# A minibinder on the helices and strand edge of UspE

The binder covers a largely hydrophobic surface of the universal stress protein UspE from Actinomycetota. A 69-residue minibinder, it lays its first helix against a target helix, pairs a short strand with the target's sheet, and reaches a neighbouring loop and helix with its later helices. All structures and binding effects here are computed rather than measured, and may be mistaken.

Target sequence: MPTTLVLGYDGSDDGKRALAHTVDLAGHLDDGEVFVVSAYEFSIGYVPMGMTDSPLMITAEYDQHIDLVRAACEAQVADAVGQLTAAGVPAAGEAREGPAVDVLLAAAREKDAAAIVVGSHGQSVVTAAFLGSTALKLLHHSEIPVLVVPRRRA

Starting binder: SPLDYIVLLGKNKFASKKTRKTIKKMFKGYMKKYGITKKELKKIKKKAKKEMGDLFKHTEALFKLLEED

This is the structural model for those sequences.
């Protein structure tokens, strides 16, 4: 039975640091593997500027936006899986729609993961706080260990 | 150095003996690779306690696990 680590990955500098450390962590397990998860979500507030009054045109532009976001997350997963496998770590992954915390908790349950690994912050977070909201919520809601790779200090 | 330290926010959910062994094995190997001695682990713990404030309670169990012989 493999020992699975779930890596939450968003392609940020914090995420890339978490990826690098996941290689090392999994490498110390005889049967270690990594499942990479990139979460994407959208809200009705993502209606592009300049949309027409037509409901059909609004729907089409919204679908295009979702397709672009999904494709970007799929590319992020493929890149992370590629780096892991190039380093000799068995890996797979998926881009999944939903809030990052829910997506990661669900993936961890599905894979019977030993731990969830995340960076302390995400792609768009500019904050002085020690942890971003995703890491904080995982701490409070996860039933398994959450390993947070902190930001590098300047 | 690859990092100043790792903040390992393990919940107090090292419920199974297997989970505790897995986490310990991962981090002992990690500490060895990065040359983190028990003396340095104490420094990392002090720094984490200072920087995390109330959040430190979530990682206390991990530091205790890694401090075991």

Mutations are always in the binder, and each step is compared with the current lead, the best design up to that point.

## Helix 1, the strand and helix 3

Step 1 introduces Y30L in helix 1, and computed binding goes up. The tyrosine hydrogen-bonds to target H21 and packs against H21, D24 and L25. Leucine gives up H21 and lies against D24, L25 and H28, while binder L9 gains contact with target L147. A compact nonpolar side chain may fit this helix face more easily. Y30L is carried forward.

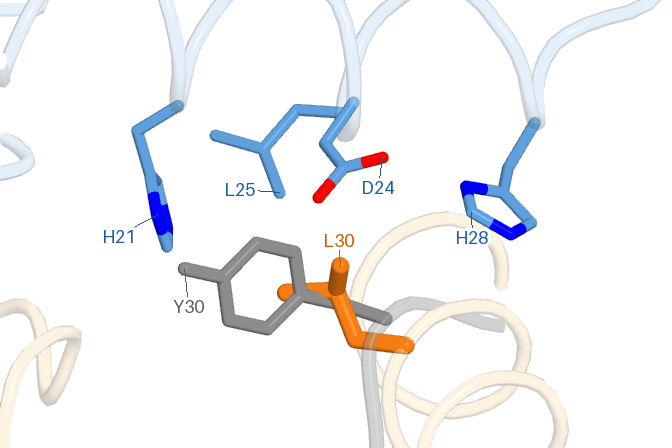
Y30L beside target H21, D24, L25 and H28, with the old side chain gray, the new one orange and target residues blue. Throughout, dashed lines are the polar contacts of just the one model drawn; some don't hold up in repeat predictions, and the text doesn't count them.

Step 2 combines L8S in the strand, T22I in helix 1 and H58Y in helix 3, giving a better predicted binder. The pose shifts. Position 8 leaves target L131 and V148 for L139 and a backbone hydrogen bond with V146. Position 22 trades target L29 for T3, and Y58 reaches target H140 as well as L139. Binder Y5 also gains a hydrogen bond to target H21. No single mutation can take the credit, and all three enter the current lead.

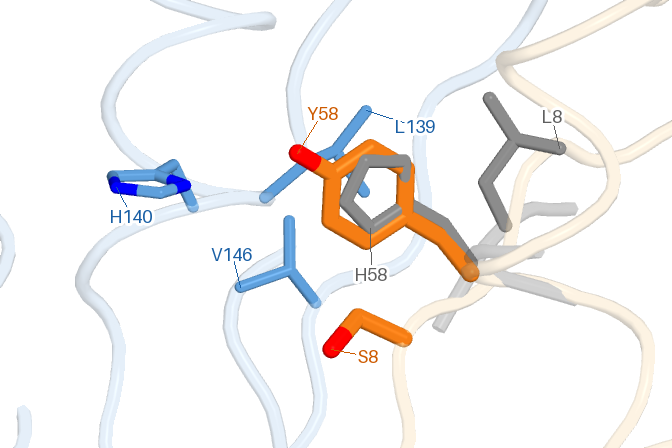
L8S and H58Y near target L139, H140 and V146, with the old binder laid onto the new pose.

Step 3 pairs S8L with L30Q and leaves computed binding about the same. L8 still touches target L139 but lacks the backbone bond to V146. Q30 hydrogen-bonds to target H28 and adds packing on L25. The gains and losses may cancel, and neither mutation is kept.

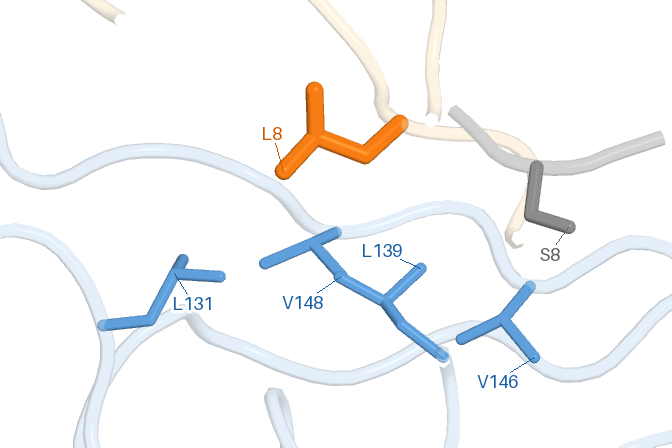
S8L near target L131, L139, V146 and V148, with the old binder laid onto the new pose.

Step 4, E60D in helix 3, is predicted to make little difference. Neither acidic side chain holds a steady contact with the target, so shortening it probably goes unnoticed at the interface. E60 stays.

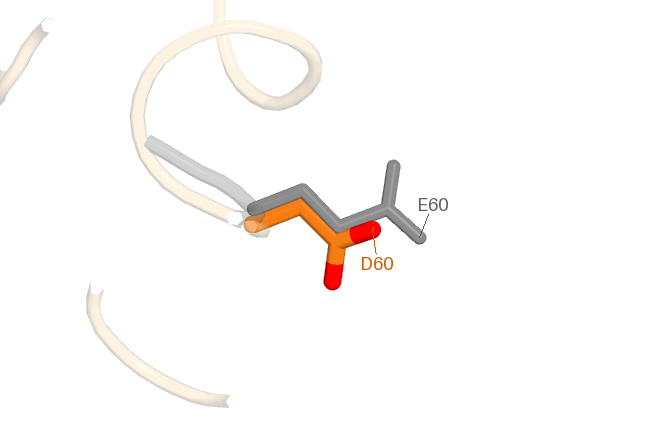
E60D, with no target residue close enough to be drawn.

In step 5, I6V and K11R yield a comparable predicted binder. The smaller valine loses target F130 and L131 but retains L139 and the backbone bond to V148. In the loop, arginine reproduces lysine's contact with target H141 and backbone bond to S142. The preserved main-chain bonds may explain the tolerance. The current lead is unchanged.

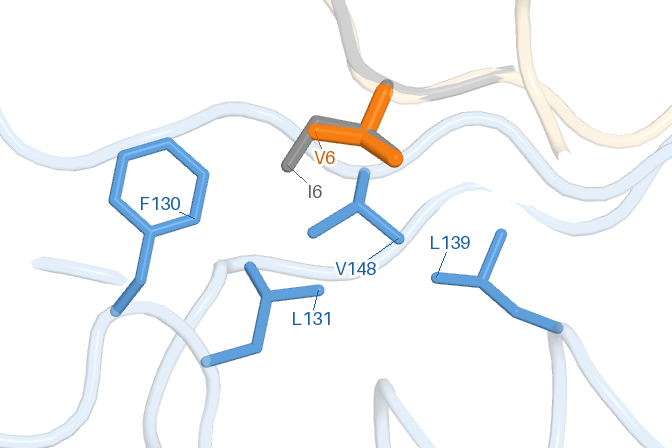
I6V beside target F130, L131, L139 and V148.

## The hydrophobic face and its borders

Step 6 makes M26Y in helix 1, which is expected to be a weaker binder. Methionine packs against target L25 and L29. Tyrosine keeps L25 but turns from L29 toward D24 and H28, hydrogen-bonding to D24. Binder I22 also loses target T3. A flexible nonpolar chain seems to suit these leucines better than a rigid ring, even with the added bond. M26 remains.

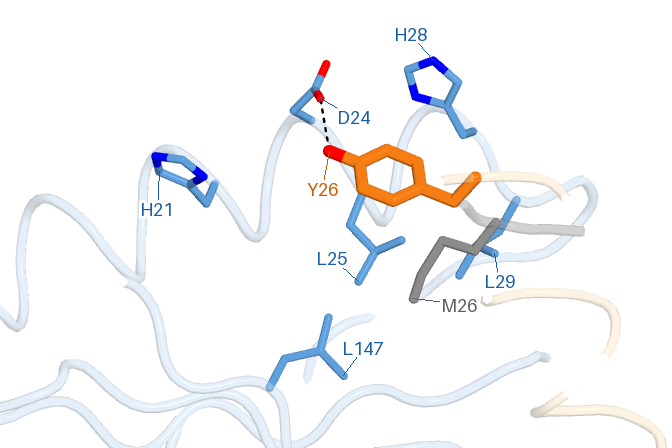
M26Y among target H21, D24, L25, H28, L29 and L147.

With D4E, V7R and F14W in step 7, computed binding goes down. D4 rests on target P150, which E4 only grazes. In the strand, V7 packs on target L147, whereas R7 merely brushes F130 and P150. Loop position 14 moves from target E143 to P145, and binder I6 loses its hydrophobic packing. A long, charged residue in place of valine is a plausible cause, though it is not isolated. The set is dropped.

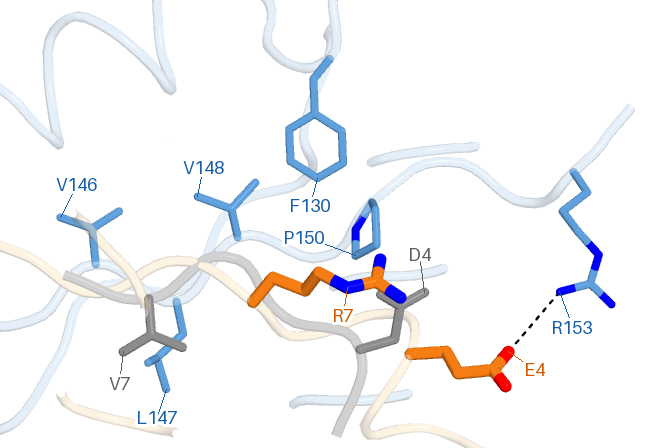
D4E and V7R near target F130, L147, V148, P150 and R153.

Step 8, M26K, is predicted to weaken binding sharply. Where methionine sits against target L25 and L29, the lysine variant has no reliable docked arrangement at all. Burying a charge among leucines is costly, which is the likely reason, and the mutation is discarded.

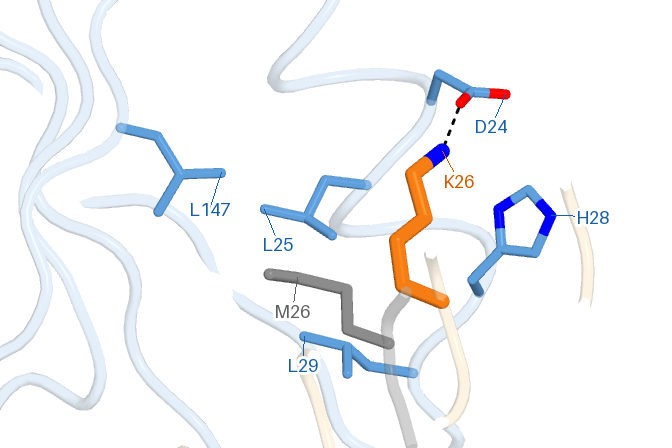
M26K with target D24, L25, H28, L29 and L147.

## Helices 2 and 3 and the loop after the strand

Step 9 tries Y58S, and predicted binding holds roughly level. The tyrosine lies against target L139 and H140, while serine makes no lasting contact. The ring therefore appears dispensable, which suggests that the gain in step 2 does not rest on it. Y58 stays in the current lead.

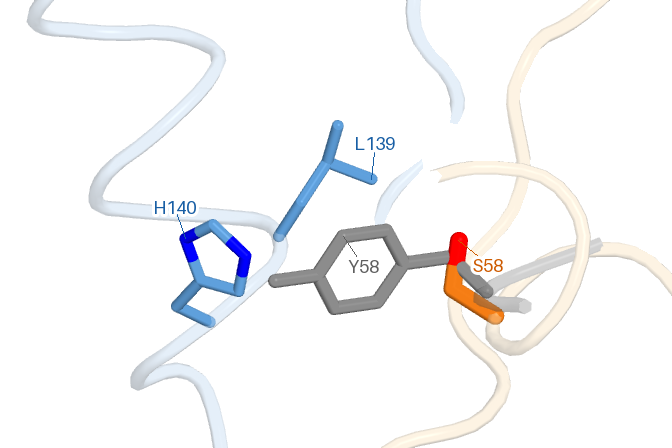
Y58S beside target L139 and H140.

Step 10 brings K13G in the loop and M52Q in helix 2, and the result is expected to be a stronger binder. Neither position contacts the target steadily, before or after. Binder A15 does newly pack on target P145, perhaps because glycine lets the loop settle differently, but the contacts do not establish a cause. Both mutations are carried forward.

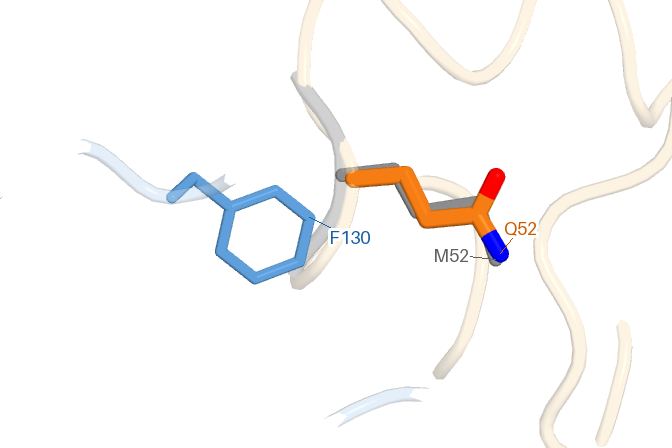
M52Q near target F130.

For step 11, E51D in helix 2, computed binding hardly moves. Glutamate and aspartate both just skim target F130, so side-chain length seems unimportant at this edge. E51 is retained.

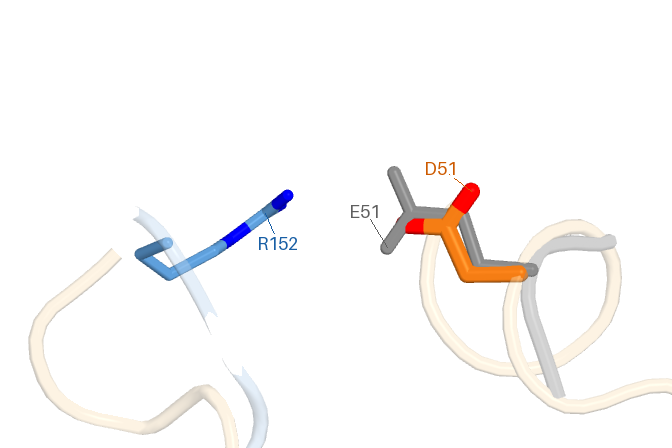
E51D near target R152.

## The strand and helix 1

Step 12 combines I6M and L30S to give a much poorer predicted binder. Methionine keeps isoleucine's contacts with target F130, L131 and L139, and the backbone bond to V148. S30 exchanges packing on target H28 for hydrogen bonds to D24 and H28, while binder Y34 loses its bond to D24 and A15 leaves target P145. Serine may be too small to cover this face, although methionine could share the blame. Both are set aside.

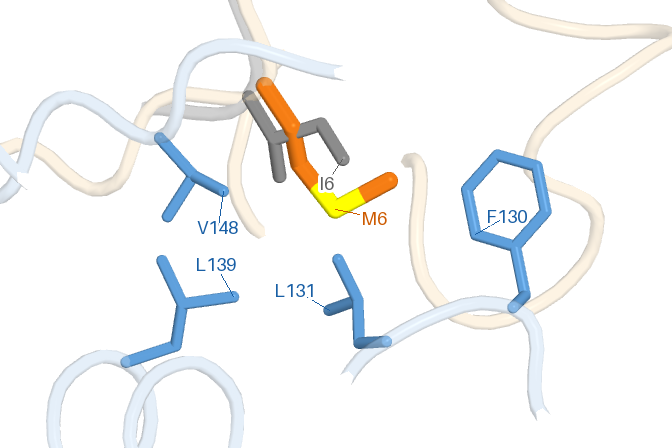
I6M among target F130, L131, L139 and V148.

In step 13, I6F with I22T is predicted to weaken binding. F6 keeps the backbone bond but shifts its packing from target F130 to V148. I22 packs on target T3, whereas T22 has only glancing contact with T3, L29 and A114. Either the bulkier ring or the smaller, more polar threonine could loosen the fit. Both isoleucines stay.

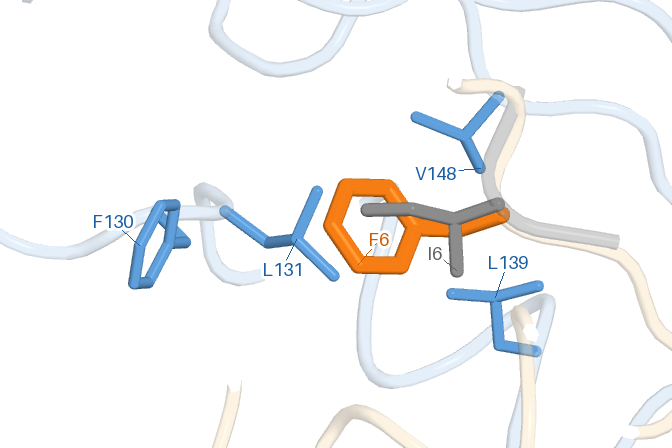
I6F beside target F130, L131, L139 and V148.

Computed binding goes down in step 14 with F27M in helix 1. Phenylalanine packs on target L147, but methionine scarcely reaches L147 or L25. A new backbone hydrogen bond from binder G29 to target H28 does not compensate. The broad ring seems to fill this space better than a thin chain, so F27 remains.

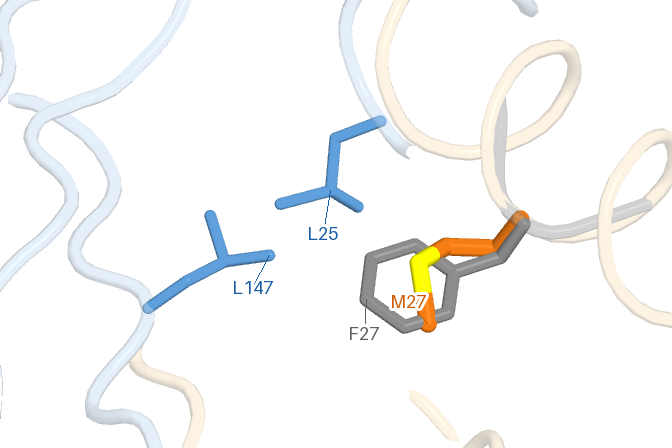
F27M beside target L25 and L147.

Step 15, T19I in helix 1, is expected to bind about as well as the current lead. Threonine touches target A114 and P145, while isoleucine keeps only P145, and binder M26 loses target L5. Added hydrophobicity brings no apparent benefit here, and T19 is kept.

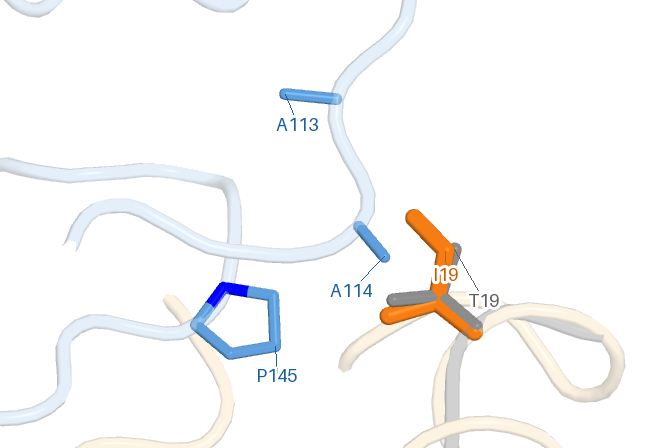
T19I near target A113, A114 and P145.

## The loops and the rim

Step 16 installs G10Y, K33F and Y58F, and computed binding falls steeply. In the current lead, loop residue G10 lies lightly against target S142, E143 and P145, K33 forms a salt bridge with target D24, and Y58 hydrogen-bonds to target H140. The variant cannot be placed with confidence. Since Y58S is tolerated, crowding at position 10 or the loss of K33's charge is the likelier cause. None is adopted.

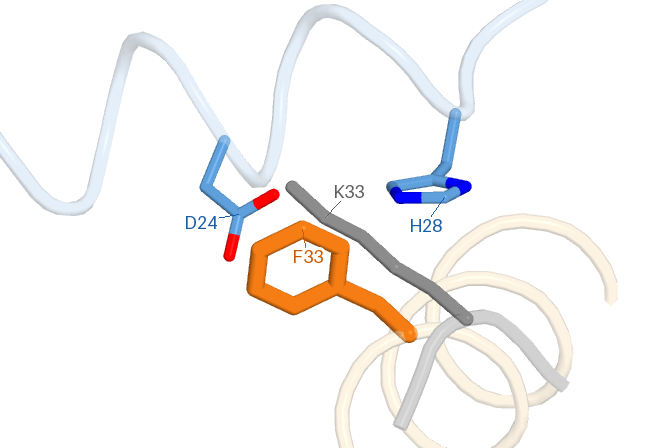
K33F near target D24 and H28, with the variant laid onto the earlier design's pose.

Step 17, V7Y with K11L, produces a far poorer predicted binder. The pose shifts, and Y7 leaves target L147 for H21, L25 and P150, taking over the H21 hydrogen bond as binder Y5 loses its contacts. L11 packs on target P145 but lacks the backbone bond to S142. The large ring may displace Y5, though the two mutations cannot be separated. The pair is rejected.

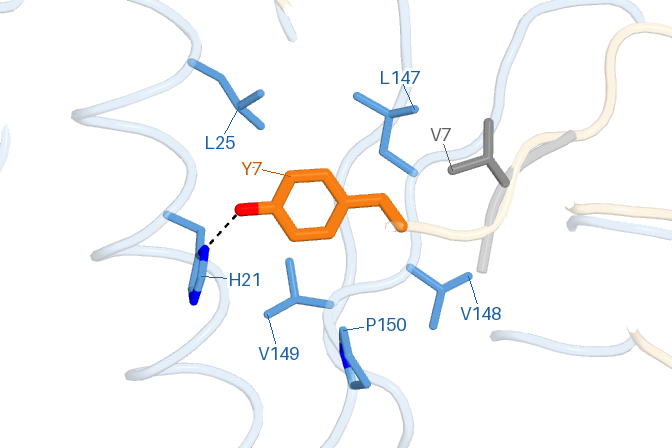
V7Y among target H21, L25, L147, V149 and P150, with the old binder laid onto the new pose.

Step 18 makes E51M, with essentially no change in predicted binding. Glutamate grazes target F130, and methionine only adds a faint touch on R153. As with aspartate, this position seems too peripheral to matter much. E51 stays.

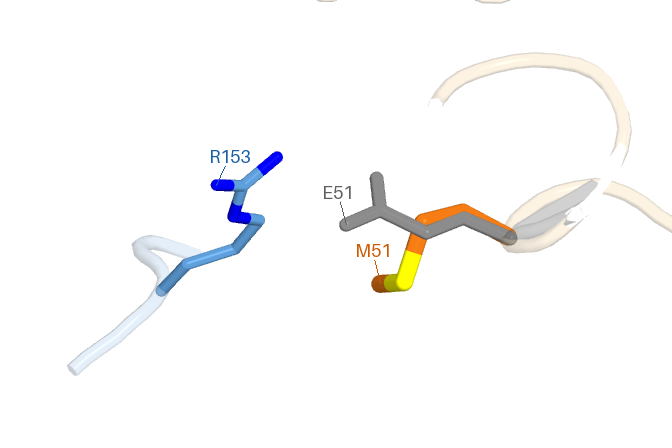
E51M near target R153.

## The design and its interface

The best design comes from step 10 and carries L8S, K13G, T22I, Y30L, M52Q and H58Y. It is a far better predicted binder than the start, and its interface is modelled with confidence.

Final binder: SPLDYIVSLGKNGFASKKTRKIIKKMFKGLMKKYGITKKELKKIKKKAKKEQGDLFKYTEALFKLLEED

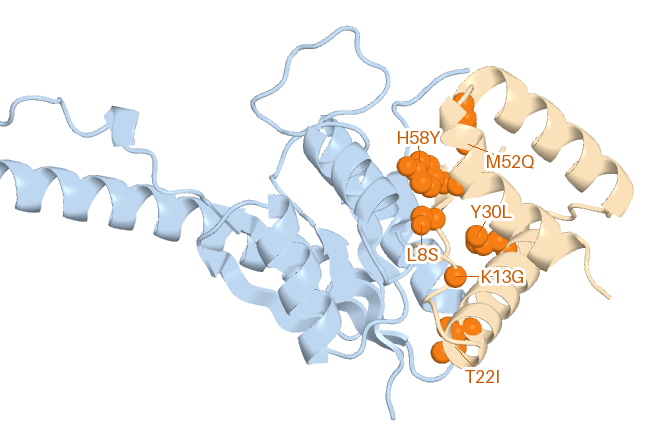
The whole final complex, with the target pale blue, the binder pale orange and side chains that differ from the start as orange spheres.

The predictions favor well-fitted nonpolar side chains on helix 1. The clearest cases are flexible M26 against target L5, L25 and L29, aromatic F27 on target L147, and leucine rather than tyrosine at 30, beside target H28. At the polar rim, binder K33 and Y34 engage target D24, and Y5 bonds to target H21.

They also favor backbone pairing from binder positions 6, 8 and 11 to target V148, V146 and S142. Compact branched residues appear to suit positions 6 and 7, facing target L139 and L147, although the evidence comes from combined mutations. Binder positions 19, 51, 58 and 60 tolerate the replacements tried singly.

The changes to avoid, on these predictions, are lysine or tyrosine at 26 and methionine at 27. Large residues at 7 or 10, serine at 30 and removal of the charge at 33 deserve caution, since each appears only in combinations predicted to weaken binding.